# Side-chain changes in a nanobody modelled against a Burkholderiales cupin

The target was a cupin from Burkholderiales, possibly a single domain of a larger protein. The site combined β-strands, neighbouring loops and the C-terminal tail. All structures and binding effects described here were computed, and none was measured.

Target sequence: MALKHLAPGEMAHAGPLGDALPTTRTYTLVRTDDLQVFRLVLRAGVDLAEHSVPGAMVFHCIEGEVIFRAPGCNLRMRAGDLTHVGASTPHSVHAVTDMSALVTVLGHAPVSPPAPLKENNT

Starting nanobody sequence: QVQLQESGGGLVQAGGSLRLSCTASGRTDDIWTMGWFRQAPGKDREFVAAILWILGVTDNAGSVKGRFTISRDNAKNTVYLQMNSLKPEDTAVYYCAAKDINSKRPAGAFDYWGQGTQVTVSS

The predicted pose of the binder on its target:
């Protein structure tokens, strides 16, 4: 079931989930033609395989600990740490602990072919 | 638990088009990736296309690039595979697959699978 996205002028709390972290699932806060913001929630040990997005992306760790990997970098991030990557930059995420992050994707262009995904079957 | 239901397979002449649908039900708020695989008789199952559900980012296998387009309808929890310019070598059973965002499976391995739908492309 999809959660309701924020309309312009509406507010949502985006701070640490705290005691709600173990039971909270990843969800989208904002999706417009120009912008997507979602809360990424991963369990300890989970890997999100390498992928890219057509727009610039900001990754902001809110709680827990995560490793963010992109060409030439391998960042161990904790609460309050923020990084960004340019359009079409391959990246992956590994959850060291249960974690949440706010992810902002700019310039979402649904008709443009994206960079290749790492969704290989063999 | 996530259940996947495919539809839209059938018989089509070479050069024709088909659109496959796959609807997810059950605990679908955790889906990170949905995709299509195919298996021709006597061959290994192969990747066709995938979409990162939340991000909308797509990828296609090289053999189908420019001919097949994966898309989604978030309101219906449905992914589509539009197949154009079909060739006899596209004949296969097509499987919908989904990967949970918290899956610990290796990259390219999927958690949930549909029953498959037959696509047959005649000369």
């Amino acid at each position: 079931m999809a959660l309701k996205h924020l309309a312009p002028g509406e507010m949502a709390h985006a701070g640490p989930l705290g005691d709600a972290l173990p039971t909270t699932r990843t969800y989208t806060l904002v999706r417009t033609d120009d912008l997507q913001v979602f809360r990424l929630v991963l369990r300890a040990g989970v890997d999100l395989a390498e992928h890219s997005v057509p727009g610039a992306m900001v990754f902001h760790c809110i709680e827990g600990e995560v490793i963010f990997r992109a060409p030439g970098c391998n960042l161990r991030m904790r609460a309050g740490d923020l990084t960004h990557v340019g359009a079409s930059t391959p990246h992956s995420v590994h959850a060291v602990t249960d974690m949440s992050a706010l992810v902002t994707v700019l310039g979402h262009a649904p008709v443009s072919p994206p960079a290749p995904l790492k969704e290989n079957n063999t | 638990q996530v259940q996947l239901q495919e539809s839209g397979g059938g018989l089509v002449q070479a050069g024709g088009s088909l659109r496959l649908s796959c609807t997810a039900s059950g605990r679908t708020d955790d889906i990170w990736t949905m995709g299509w695989f195919r298996q021709a008789p006597g061959k290994d199952r192969e990747f066709v296309a995938a979409i990162l559900w939340i991000l909308g980012v797509t990828d296609n296998a090289g053999s189908v690039k420019g001919r097949f387009t994966i898309s989604r309808d978030n309101a219906k929890n449905t992914v589509y595979l539009q197949m154009n310019s079909l060739k006899p070598e596209d004949t296969a059973v097509y499987y919908c697959a989904a990967k949970d965002i918290n899956s610990k499976r290796p990259a390219g391995a999927f958690d949930y699978w549909g029953q498959g739908t037959q696509v047959t492309v005649s000369s």

Numbering is sequential along each chain and follows no antibody scheme. Mutations were always in the nanobody, and each design was compared with its parent, the best design up to that point.

## The three CDRs and the target's tail

With Thr33 to Tyr and Ala107 to Ser, the predicted binding outlook was neutral. In CDR1, Thr33 had rested against target Glu119, whereas tyrosine only grazed target His51. In CDR3, position 107 remained peripheral. The nanobody shifted, and new framework contacts with the tail may have offset losses elsewhere.

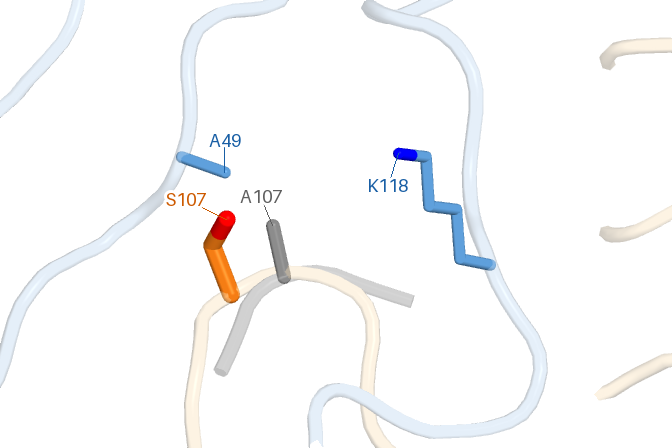
Ala107 to Ser beside target Ala49 and Lys118, with the old side chain gray, the new one orange and target residues blue. Throughout, dashed lines are the polar contacts of just the one model drawn; the text counts only contacts that most of the models share.

For Asp30 to Lys with Leu55 to Phe, the prediction was greatly weakened binding. Asp30 had formed a salt bridge with target Arg25, and Leu55 in CDR2 had lain against target Phe38 and Val53. No reliable complex emerged, so charge repulsion at position 30 and crowding at 55 were only possibilities.

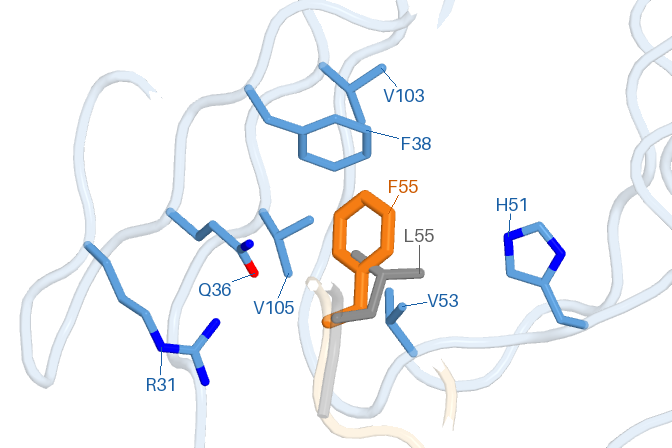
Leu55 to Phe, overlaid on the parent's pose, near target Phe38, His51 and Val53.

For predicted binding, Ile54 to Tyr with Gly108 to Tyr was inconsequential. Like isoleucine, Tyr54 contacted target Thr26 and Phe38 and kept a backbone hydrogen bond to target Gln36. In a shifted pose, it lost the bond to target Arg31 but gained one to the Thr26 backbone. Gly108 had skimmed the tail, and its replacement found no stable partner.

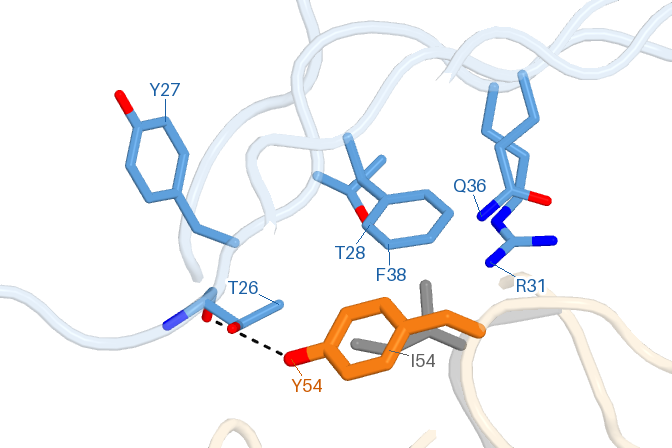
Ile54 to Tyr among target Thr26, Arg31, Gln36 and Phe38.

Following Thr58 to Ser and Ser103 to Arg, the nanobody was predicted to bind more weakly. Position 58 touched the tail only lightly in either form, and arginine lost serine's faint contact with target Val46 and Asp47. The pose moved, separating Leu52 and Asp59 from target Leu117, although the preceding design had tolerated the same loss.

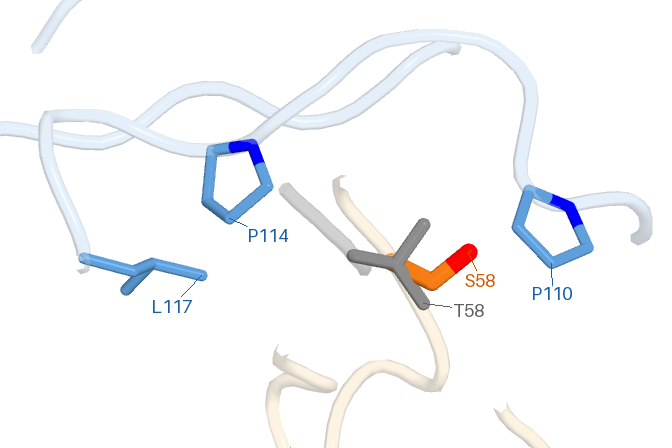
Thr58 to Ser near target Pro110, Pro114 and Leu117.

## CDR1 and the far end of CDR3

Grafting Arg27 to Ser and Asp30 to Thr onto the parent left its modelled grip essentially unchanged. Serine removed a positive charge near target Arg25, while threonine stayed against that arginine but gave up the salt bridge. The lost repulsion and lost attraction may have cancelled.

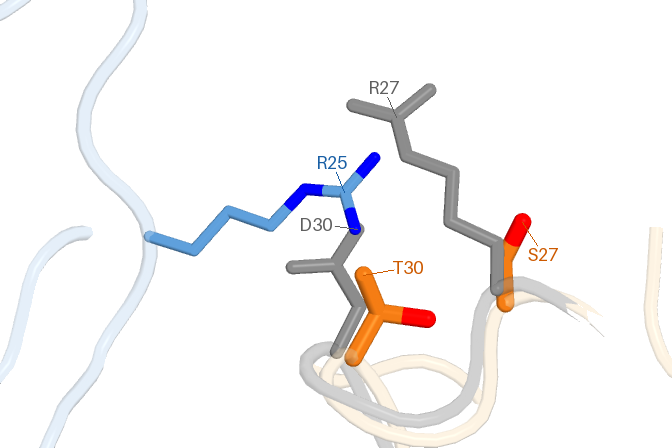
Arg27 to Ser and Asp30 to Thr beside target Arg25.

Thr28 to Ile with Gly108 to Phe had a neutral predicted outlook. Thr28 had brushed target Met1, and Gly108 the target's Glu119 to Asn121 stretch. Neither larger residue held a steady contact, suggesting that these edges offered little for hydrophobic bulk to cover.

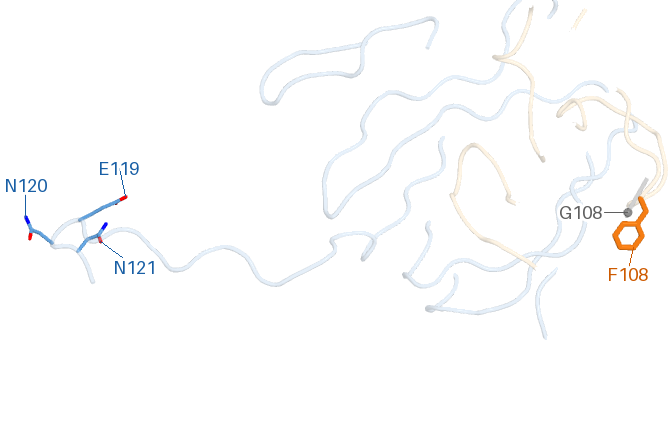
Gly108 to Phe near target Glu119, Asn120 and Asn121.

The computed verdict on Asp30 to Phe with Phe110 to Leu was weakened binding, and the placement became uncertain. Phenylalanine could not reproduce the salt bridge to target Arg25, but the tolerated threonine had lacked it too. Phe110 had scarcely reached target Glu119, so its replacement might instead have disturbed the base of CDR3.

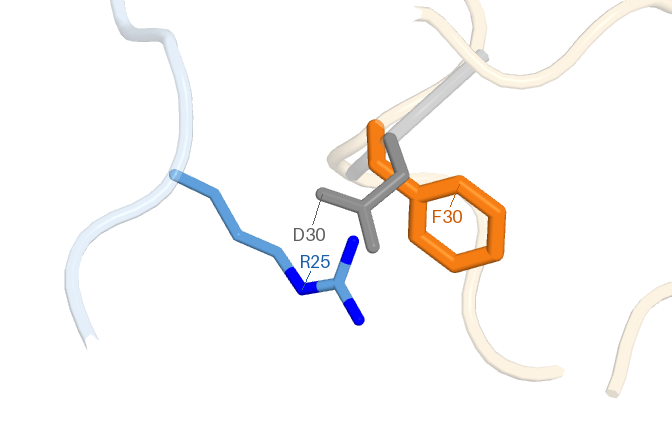
Asp30 to Phe beside target Arg25.

## CDR2 and the tip of CDR3

Leu55 to Ser with Asn102 to Leu was very harmful to predicted binding, leaving no dependable pose. Serine offered less surface to target Phe38 and Val53. Asn102 had contacted target Arg43 and Val46 and hydrogen-bonded to the Arg43 backbone, a bond that a leucine side chain cannot make. Either change could have been responsible.

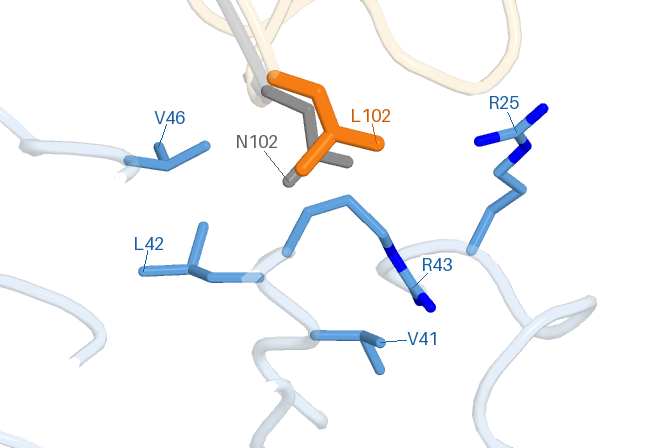
Asn102 to Leu, overlaid on the parent's pose, near target Val41, Leu42, Arg43 and Val46.

After Thr33 to Gly and Lys104 to His, weaker binding was expected. Glycine removed the side chain that had met target Glu119 and may have loosened CDR1. Lys104 had lain along target Val46 and bonded to the backbone of target Ala44. The new model was too uncertain to show whether histidine could substitute.

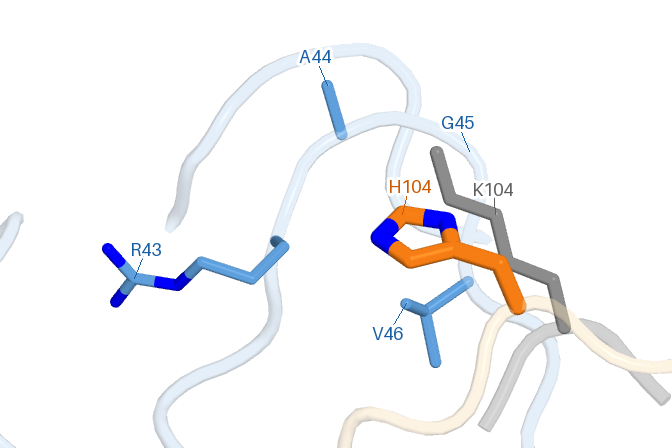
Lys104 to His beside target Ala44, Gly45 and Val46.

Introducing Val57 to Asn and Lys104 to Leu left the predicted grip about the same. Position 57 exchanged nonpolar contact with target Val53 for a hydrogen bond to the backbone of target Ser52. Leu104 lost the Ala44 bond but covered target Gly45 and Val46, suggesting that an aliphatic chain could serve there without a charge. The starting sequence remained the parent.

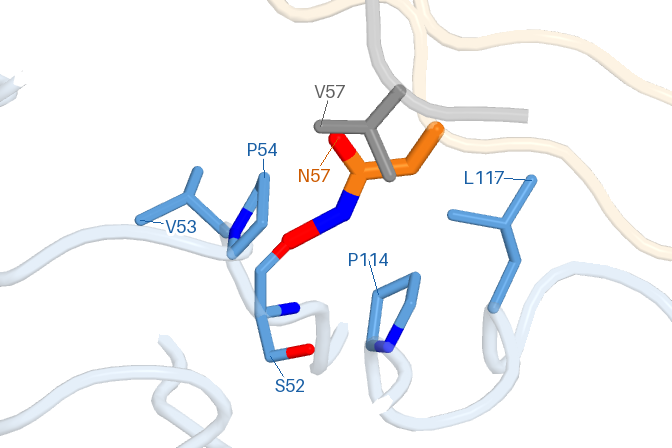
Val57 to Asn near target Ser52 and Val53.

For Leu52 to His with Asp59 to Leu, the predicted outlook was strongly negative, and no pose could be trusted. Leu52 had touched target His51 and Leu117. Asp59 had met target Pro116 and Leu117 and hydrogen-bonded to the latter's backbone. Making a nonpolar residue polar and an acidic one nonpolar plausibly mismatched both surroundings.

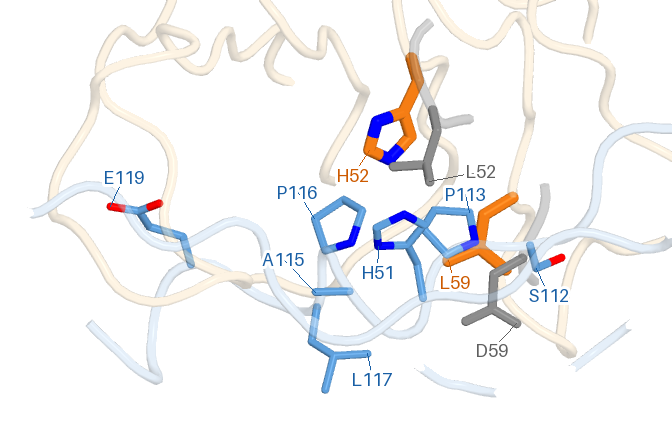
Leu52 to His and Asp59 to Leu near target His51, Pro116 and Leu117.

Asp59 to Tyr with Asn102 to Leu was likewise computed to weaken binding greatly, with no credible placement. Both mutations replaced small polar residues that had bonded to the target backbone, at Leu117 and Arg43 respectively. Each position had now featured in two severe losses, though neither was changed alone.

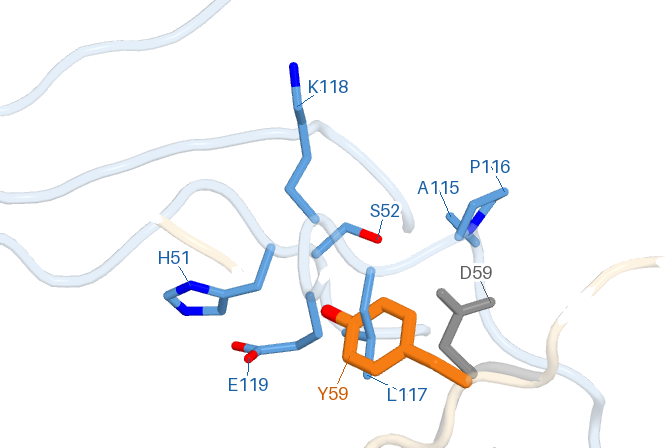
Asp59 to Tyr, overlaid on the parent's pose, near target Pro116, Leu117 and Lys118.

Val57 to Pro with Asn102 to Gln was beneficial for predicted binding, and this design became the parent. Proline preserved the contact with target Val53 and may have stiffened CDR2. Glutamine kept the bond to the target Arg43 backbone, added one to that of Val41 and lay against target Leu42. Its longer reach was a plausible advantage, but the two contributions could not be separated.

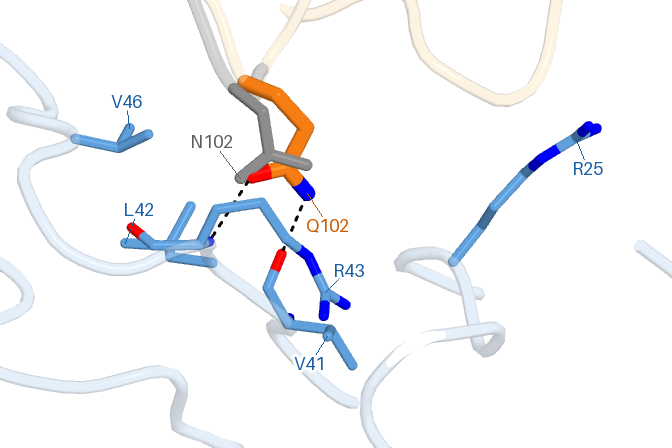
Asn102 to Gln beside target Val41, Leu42 and Arg43.

Following Leu55 to Lys and Thr58 to Ser, the nanobody was predicted to bind more strongly still, and both mutations were carried forward. Lysine retained leucine's contacts with target Phe38 and Val53, reached target Val105 and hydrogen-bonded to target His51 and His91. A long chain with a polar tip apparently suited this mixed pocket.

The pose also shifted. Position 58, previously just brushing target Leu117, formed a backbone-to-backbone bond with target Thr32. The Trp53 and Gly56 backbones bonded to target Arg31, and Gly56 also to target Gln36. Since Thr58 to Ser had earlier accompanied a loss, its value may have depended on context.

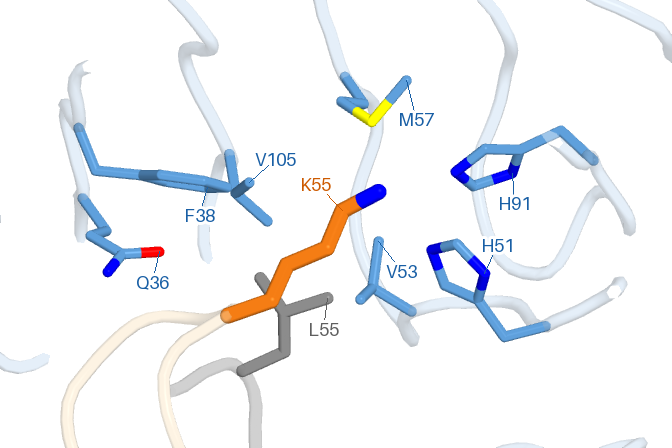
Leu55 to Lys among target Phe38, His51, Val53, His91 and Val105.

Grafting Ser58 to Tyr and Gln102 to Ser onto this parent greatly loosened its predicted grip and left the binding mode unresolved. Tyrosine may have crowded the close backbone approach to target Thr32, while serine was possibly too short to bridge the backbone at target Val41 and Arg43. Neither was retained.

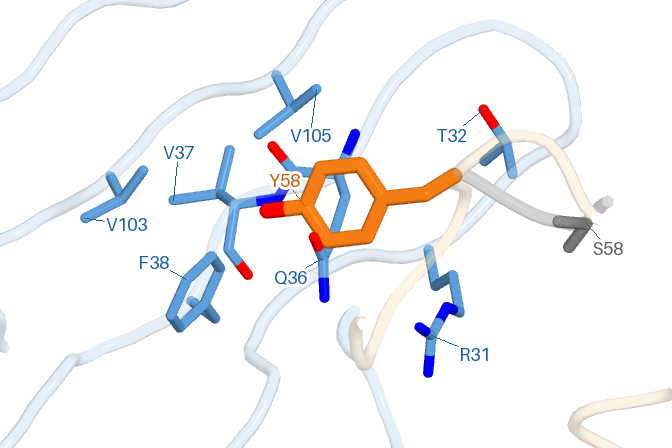
Ser58 to Tyr, overlaid on the parent's pose, near target Arg31, Thr32 and Gln36.

## The interface as a whole

The best design carried Leu55 to Lys, Val57 to Pro, Thr58 to Ser and Asn102 to Gln. It was confidently modelled and predicted to bind far better than the starting nanobody.

Final nanobody sequence: QVQLQESGGGLVQAGGSLRLSCTASGRTDDIWTMGWFRQAPGKDREFVAAILWIKGPSDNAGSVKGRFTISRDNAKNTVYLQMNSLKPEDTAVYYCAAKDIQSKRPAGAFDYWGQGTQVTVSS

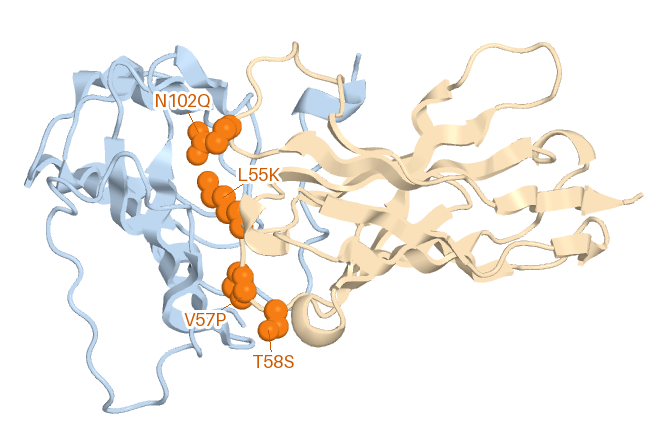
The final complex, with the target pale blue, the nanobody pale orange and side chains differing from the start as orange spheres.

The predictions favored a CDR2 whose backbone bonded to target Arg31, Thr32 and Gln36. Within it, they favored nonpolar Leu52 against target His51 and Leu117, long, polar-tipped Lys55 reaching target His51 and His91, compact Pro57 beside target Leu35 and Val105, and a small residue at 58.

In CDR3, they favored hydrophobic Ile101 against target Leu40 and Leu42, a long amide at 102 for the target's Val41 and Arg43 backbone, and an aliphatic chain at 104 over target Val46. Salt bridges from Asp30 to target Arg25 and Lys99 to target Glu119 completed the interface.

Aromatic bulk at 108 brought no predicted gain. Because all mutations came in pairs, the cautions remained provisional: the predictions disfavored designs with lysine or phenylalanine at 30, glycine at 33, histidine at 52 or 104, phenylalanine or serine at 55, tyrosine at 58, leucine or tyrosine at 59, and leucine or serine at 102.